# A minibinder against ribosome hibernation promoting factor

The site in question on ribosome hibernation promoting factor, from Gammaproteobacteria, mixes acidic side chains with hydrophobic ones across helices and loops. A binder has to cover the nonpolar surface without stranding a carboxylate or a backbone amide away from water.

Target sequence: MNINISGQNIEVTDALRELTMTKFEKITRHFDHITNVHVIFNAKKMEHTVEATLHVPGEEIFAKATEDDMYKALDEMINKLDRQVRKYKSKVTDHHRGEASHFGEASE

The starting design is an 80-residue minibinder that meets the site with its first two helices and the loop between them.

Starting sequence: SYRRRMAIKLVKDALYLMGNGILDTPEGALMLLEHIAKKFGLDLDEEIRTIREIAAGPEFTPEDRKKIIQIFKDILKDLQ

Folding the sequences together gives this model.
Amino acid sequence: MNINISGQNIEVTDALRELTMTKFEKITRHFDHITNVHVIFNAKKMEHTVEATLHVPGEEIFAKATEDDMYKALDEMINKLDRQVRKYKSKVTDHHRGEASHFGEASE
Amino acid sequence: SYRRRMAIKLVKDALYLMGNGILDTPEGALMLLEHIAKKFGLDLDEEIRTIREIAAGPEFTPEDRKKIIQIFKDILKDLQ
């Protein structure tokens, strides 16, 4: 998975990159079919925006958050993105199969 | 050494982000300091505890902000 990070009106420091990578672990811990991620930080006065586009099989998933602190914006954006990824996972699972059978994890 | 220079770089970046209003909450400062401590194996338990107490408080005062900035400055001094 490639994460591309850019900034508008902000230098994307190594500290900000490290935070971003760490926050994305919330998603990558449970979903690994992401080919590319594009993250954009935009700093304006007292409004900080983070947006991300995830490239997944068959579509792009987008989330955006604006807060008065860039960490708060990043955290909120990640939470929104995680919810969208979970919806995508559920949609793909239902589409591919119908009811997953629960075989015989019977007794162990 | 390379690892020491990287730790210095991340602490300087933190001070830059706080000075420009980009990272301007105790929660943000806490997350970044915990990350730095873990990545570089630094014993910053007291510093982290202090910031955690500020984050749990009723309001974020200018004195609290100065204290957090001073914590990062002291860490930088120790690394240099």

All the structures and binding effects described here are computed, and none is measured. Each trial edits the best design so far and is compared with it.

## The helices facing target Ala15, Glu18 and Leu19

The first trial is L10E. Leu10, in the binder's first helix, packs against target Asp14 and Glu18. Predicted binding is reduced. The glutamate rests on target Ala15 instead, plausibly because a carboxylate is unwelcome between acidic neighbours.

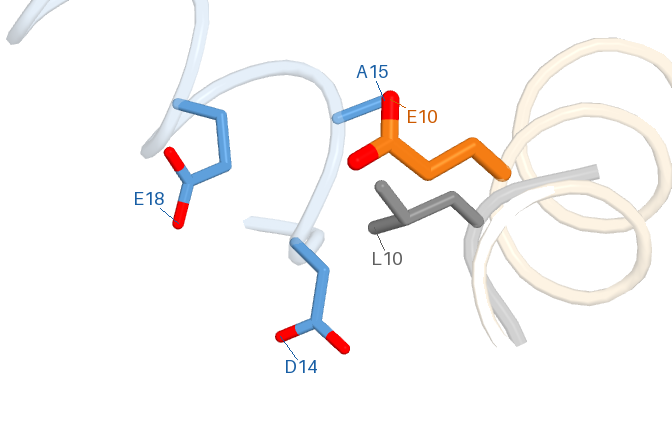
L10E beside target Asp14, Ala15 and Glu18, with the old side chain gray, the new one orange and target residues blue. These views use one predicted model apiece and draw its polar contacts as dashes; some don't hold up in repeat predictions, and the text doesn't count them.

L10K puts the opposite charge in place of the same leucine, next to target Asp14 and Glu18. This design is predicted to bind far worse, and no reliable complex emerges. Charge complementarity alone would favor lysine, so the position probably depends on leucine's nonpolar shape, lying along the aliphatic stems of the acids.

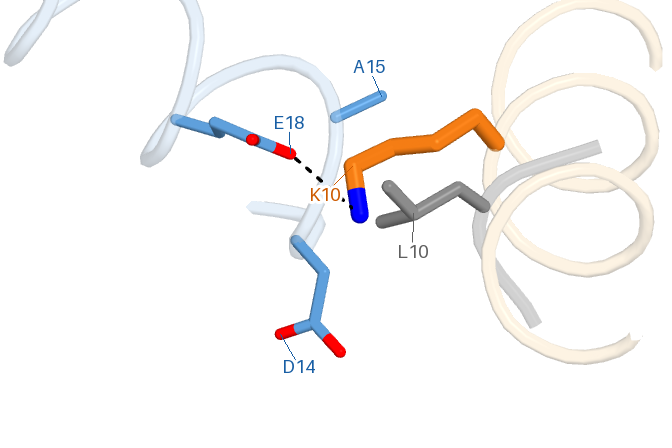
L10K with target Asp14, Ala15 and Glu18.

In the second helix, M31I replaces a methionine that touches target Leu19. Predicted binding is essentially unchanged. Isoleucine makes the same contact, which suggests that either hydrophobic shape will serve. The methionine stays.

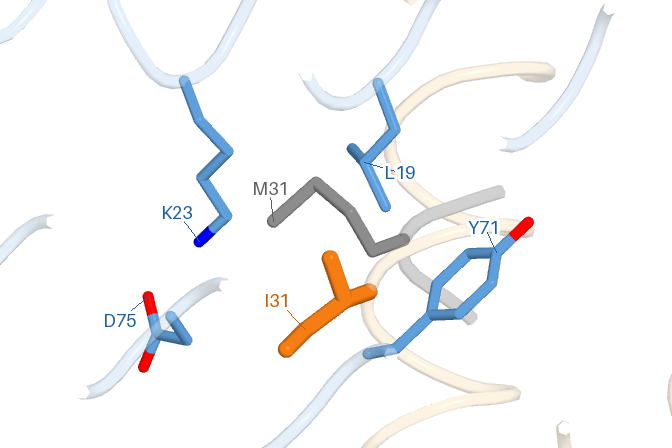
M31I with target Leu19, Lys23, Tyr71 and Asp75.

Next door, L32W enlarges a residue that sits on target Ala15 and Leu19. The edit is predicted to be severely damaging, and the binder has no well-defined placement. An indole is probably too large for the space that leucine fills.

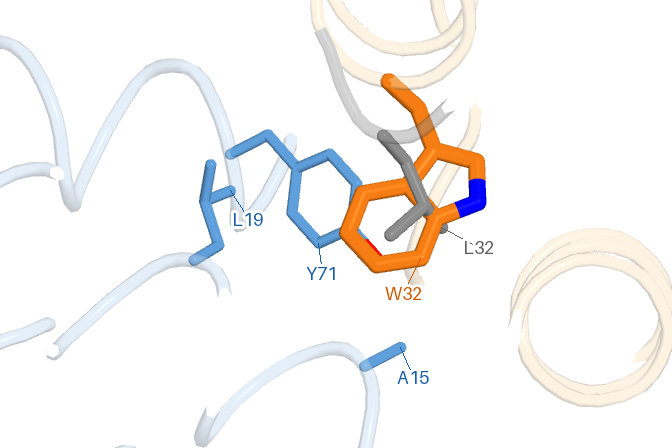
L32W with target Ala15, Leu19 and Tyr71.

L10H tries an imidazole where the binder's leucine meets target Asp14 and Glu18. The design is predicted to bind more weakly. Like glutamate, histidine touches target Ala15 instead. Meanwhile binder Leu32 shifts from target Ala15 to Tyr71, and binder Glu27 loses that tyrosine. Acidic, basic and neutral polar replacements all fall short, consistent with a need for nonpolar packing, and the starting design remains the best so far.

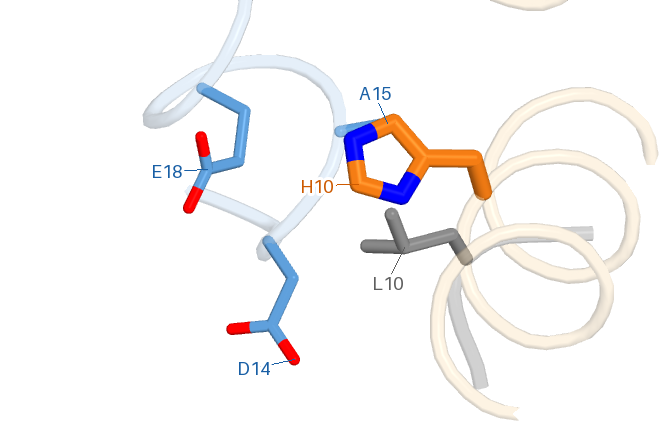
L10H with target Asp14, Ala15 and Glu18.

## The second helix and the loop leading into it

P26A changes a proline at the start of the binder's second helix that has no persistent contact with the target. Predicted binding is improved, and Ala26 is carried forward. The alanine makes no lasting contact either, so the interface offers no direct explanation. Freeing the backbone from the proline ring may let the adjacent loop settle differently.

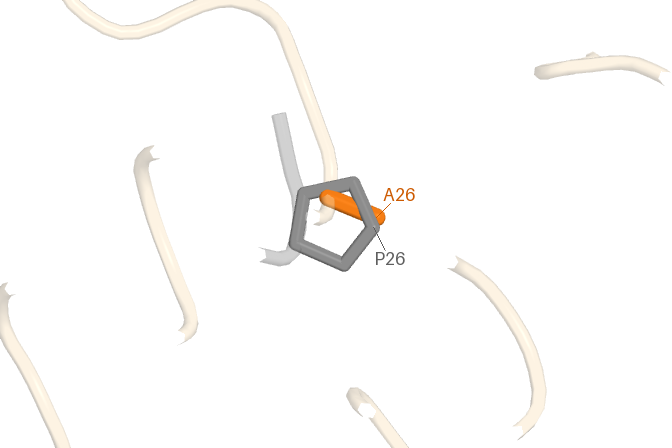
P26A, with no target residue near enough to be drawn.

Further along that helix comes H35F. Binder His35 hydrogen-bonds to target Glu18 and here also touches Leu19. The edited design is predicted to bind worse. Phenylalanine packs on target Glu18 but cannot hydrogen-bond to it, and the salt bridge from binder Lys39 to that glutamate disappears. Those losses might seem to account for the result, though this is only one sequence background. Histidine is retained.

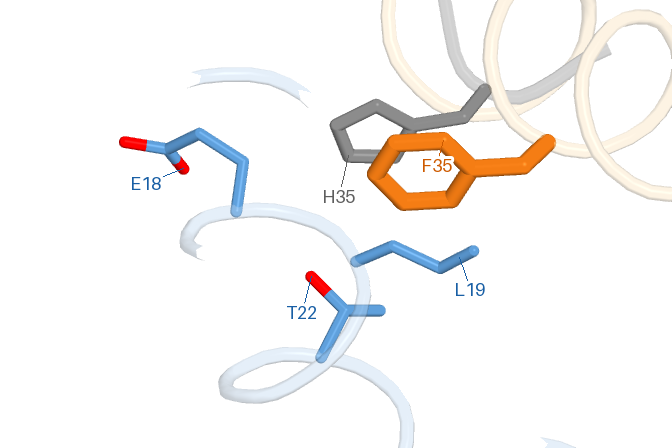
H35F with target Glu18, Leu19 and Thr22.

T25R alters the binder's loop, where Thr25 hydrogen-bonds to target Asp69 through both backbone and side chain, and packs on Asp69 and Lys72. The edit is predicted to be advantageous and joins the best design so far. Arginine keeps the backbone bond and the packing on target Asp69, while bringing its charge close to Lys72. General attraction to target Asp68 and Asp69 may outweigh that repulsion, although no salt bridge appears.

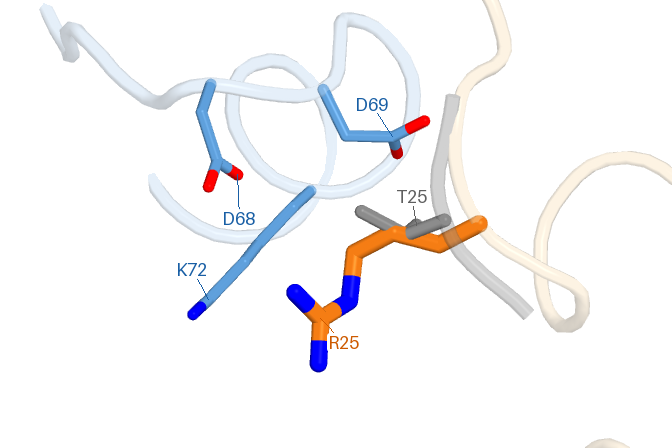
T25R with target Asp68, Asp69 and Lys72.

H35F is now tried with Arg25 in place, starting from a histidine that both hydrogen-bonds to and packs on target Glu18. This time the design is predicted to bind more tightly, and Phe35 is kept. Once again the ring lies on target Glu18, and both the hydrogen bond and the salt bridge from binder Lys39 are lost. The contacts do not explain the reversal. Evidently those polar interactions are dispensable in some settings, and the preference here seems to depend on the rest of the binder.

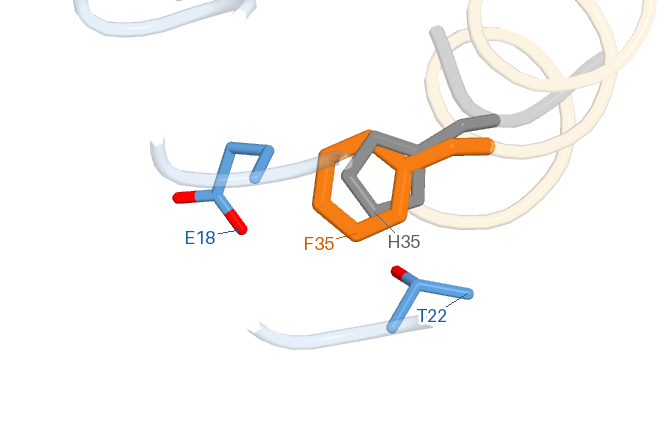
H35F in the Arg25 background, with target Glu18 and Thr22.

The next trial combines D24P, R25T and G57K. Binder Asp24 and Arg25 both hydrogen-bond to target Asp69 through their backbones, and the arginine also packs on it. Gly57, in another binder loop, has no regular target contact. Predicted binding is sharply reduced, with no convincing docked arrangement. Proline removes a backbone NH, and replacing a loop glycine can strain a fold, but this trial cannot assign the loss to any one edit.

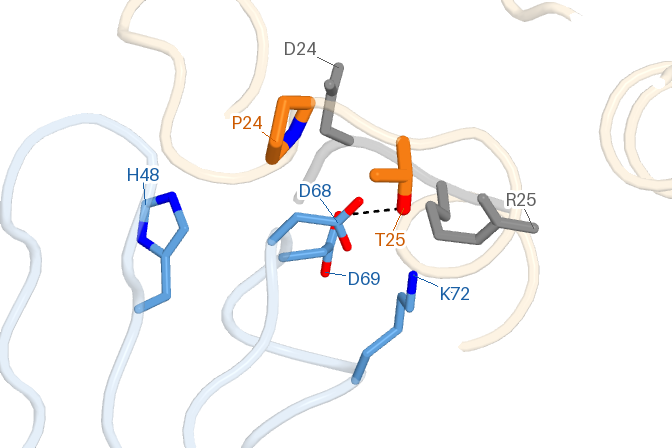
R25T and D24P with target His48, Asp68, Asp69 and Lys72.

L32V shortens the binder leucine that covers target Ala15 and Leu19. The result is predicted to bind much more weakly, and the model cannot place it with confidence. Valine may fail to reach across the patch, and its beta branch is less comfortable in a helix. Taken with tryptophan, this suggests a narrow size requirement.

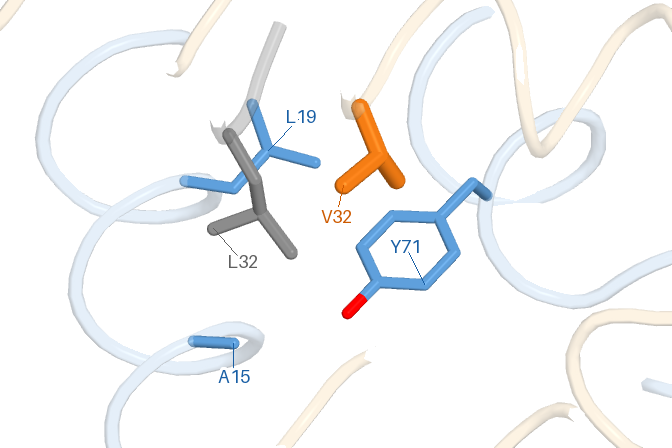
L32V with target Ala15, Leu19 and Tyr71.

## The start of the target helix and the Asp69–Tyr71 edge

D13T replaces an aspartate in the binder's first helix. It packs on target Thr13 and Ala15 and hydrogen-bonds to the backbone of Asp14 and Ala15, despite the nearby negative charge of Asp14. The edit is predicted to be very damaging, leaving no dependable pose. These target residues begin a helix, where amides lack partners within the helix and the dipole favors negative charge. The aspartate probably caps that end in a way a hydroxyl cannot.

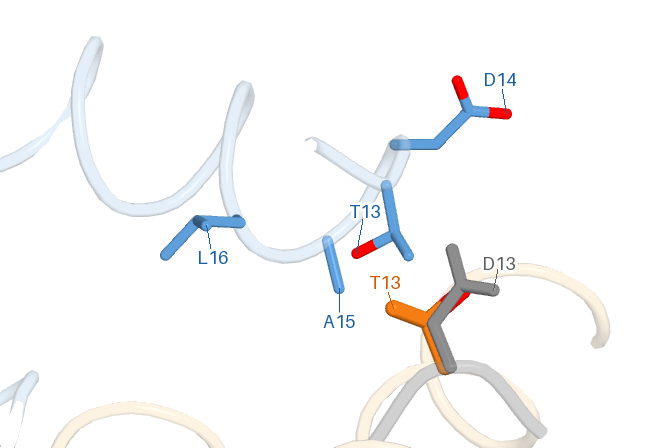
D13T with target Thr13, Asp14, Ala15 and Leu16.

R25S trims the loop arginine that packs on target Asp69, bonds to it through the backbone and lies near Lys72. Predicted binding is greatly reduced. Yet serine keeps both contacts with target Asp69 and adds a side-chain hydrogen bond, much as threonine did. The contacts do not account for so large a drop, though serine offers less packing surface than either threonine or arginine.

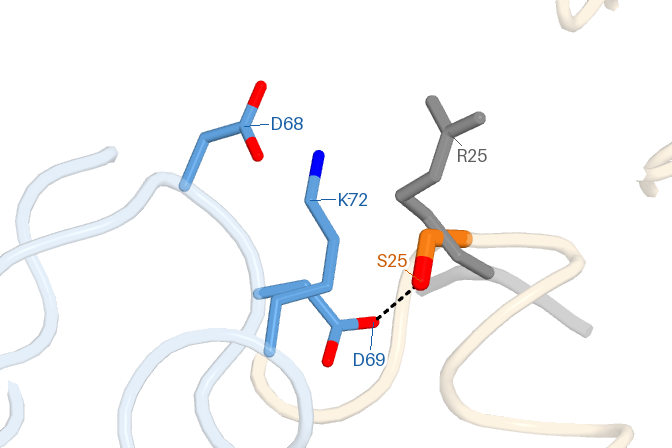
R25S with target Asp68, Asp69 and Lys72.

I22L, L23W and E27V are made together. Binder Ile22 packs on target Ile10 and Met70 and shares a backbone hydrogen bond with Met70. Binder Leu23 touches target Leu19 and Tyr71, and binder Glu27 also rests on the tyrosine. The combination is predicted to bind far worse, and no trustworthy complex forms in the model. Reshaping this closely fitted patch may crowd the loop, but the individual effects cannot be separated.

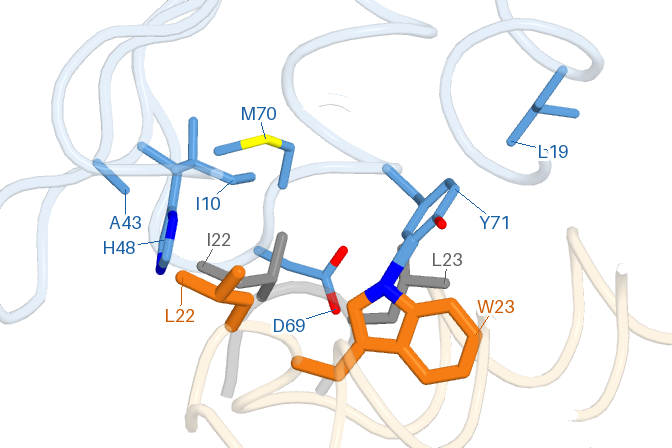
I22L and L23W with target Ile10, Leu19, Ala43, His48, Asp69, Met70 and Tyr71.

D13S offers a smaller hydroxyl side chain in place of the binder aspartate that engages the backbone of target Asp14 and Ala15. It is predicted to bind much worse. Serine hydrogen-bonds to target Thr13 and the Ala15 backbone but misses the Asp14 backbone, and new packing of binder Leu17 on target Ala15 and Leu16 does not compensate. Both hydroxyl replacements remove the repulsion from target Asp14, so the carboxylate's capping role appears to outweigh that cost.

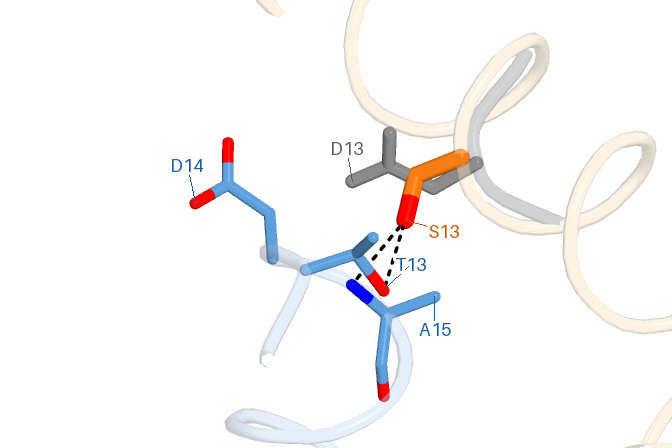
D13S with target Thr13, Asp14 and Ala15.

Another combination is L17D, D24P and R25T. Leu17, in the binder's first helix, only grazes target Thr13, Ala15 and Leu16. Binder Asp24 and Arg25 make their backbone bonds to target Asp69, with the arginine packed against it. Predicted binding is improved, and all three edits are kept.

Binder Asp17 hydrogen-bonds to and packs against target Thr13 and Tyr71. Binder Pro24 trades its predecessor's backbone bond for packing on target Asp69, while Thr25 regains its side-chain bond to Asp69 and touches Asp68 and Lys72 as well. Elsewhere, binder Tyr16 gains a hydrogen bond and packing with target Glu11, and binder Leu10 picks up Glu18. Binder Leu23 and Met31 lose target Leu19, and binder Glu27 loses Tyr71.

The same loop edits fared badly alongside G57K, so Asp17 may support them, Lys57 may have been harmful, or both. Exchanging a marginal hydrophobic contact for bonds to target hydroxyls is an attractive explanation, but L17D is never tested alone.

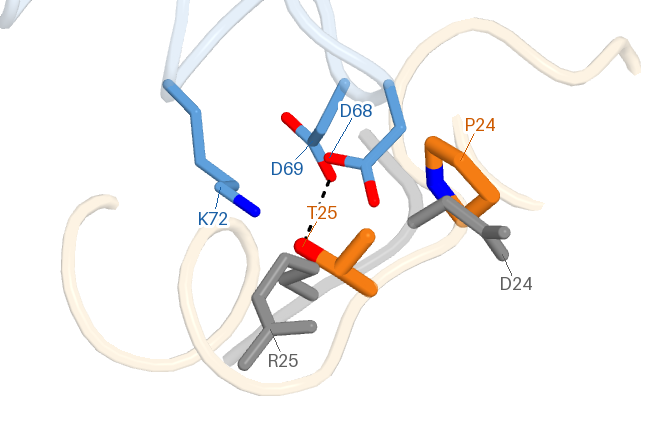
R25T and D24P, from the trial that includes L17D, with target Asp68, Asp69 and Lys72.

## The assembled interface

That trial gives the best design overall, which is predicted to bind far better than the start and has a confidently modelled interface. It carries L17D, D24P, P26A and H35F, with position 25 back at threonine.

Final sequence: SYRRRMAIKLVKDALYDMGNGILPTAEGALMLLEFIAKKFGLDLDEEIRTIREIAAGPEFTPEDRKKIIQIFKDILKDLQ

In the model of this design, binder Phe35 lies across target Glu18, Leu19 and Thr22. The salt bridge from binder Lys39 to target Glu18 is present again, and binder Lys9 forms another with target Asp14.

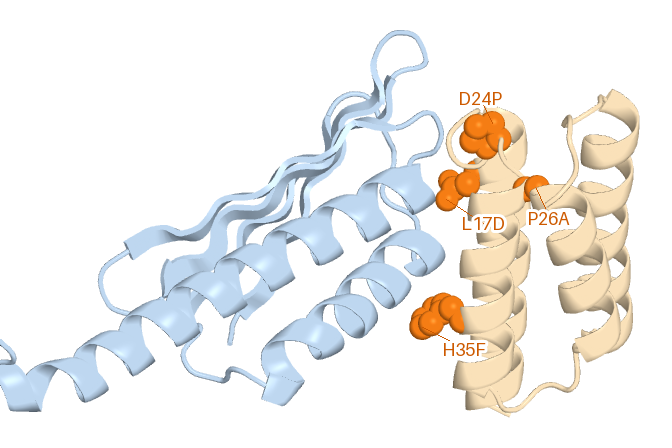
The final complex, with the target pale blue, the binder pale orange and side chains that differ from the start as orange spheres.

## What this target wants from a binder

The predictions favor an aspartate at binder position 13 to cap the target helix, and leucines at 10 and 32 to cover the surface around target Ala15. They argue against serine or threonine at 13, charged or polar replacements at 10, and a much larger or a smaller side chain at 32. Position 31 accepts methionine or isoleucine, while phenylalanine at 35 is favored only in some backgrounds.

In the binder's loop, the models favor keeping Ile22 against target Ile10 and Met70, Leu23 against target Tyr71, and a backbone bond from position 25 to target Asp69. Threonine or arginine suits position 25, whereas serine does not, and alanine is preferred to proline at 26. Binder Asp17, reaching target Thr13 and Tyr71, is favored as part of a set with Pro24 and Thr25. Across this acidic site, the predictions reward close fit and well-placed hydrogen bonds more consistently than added positive charge.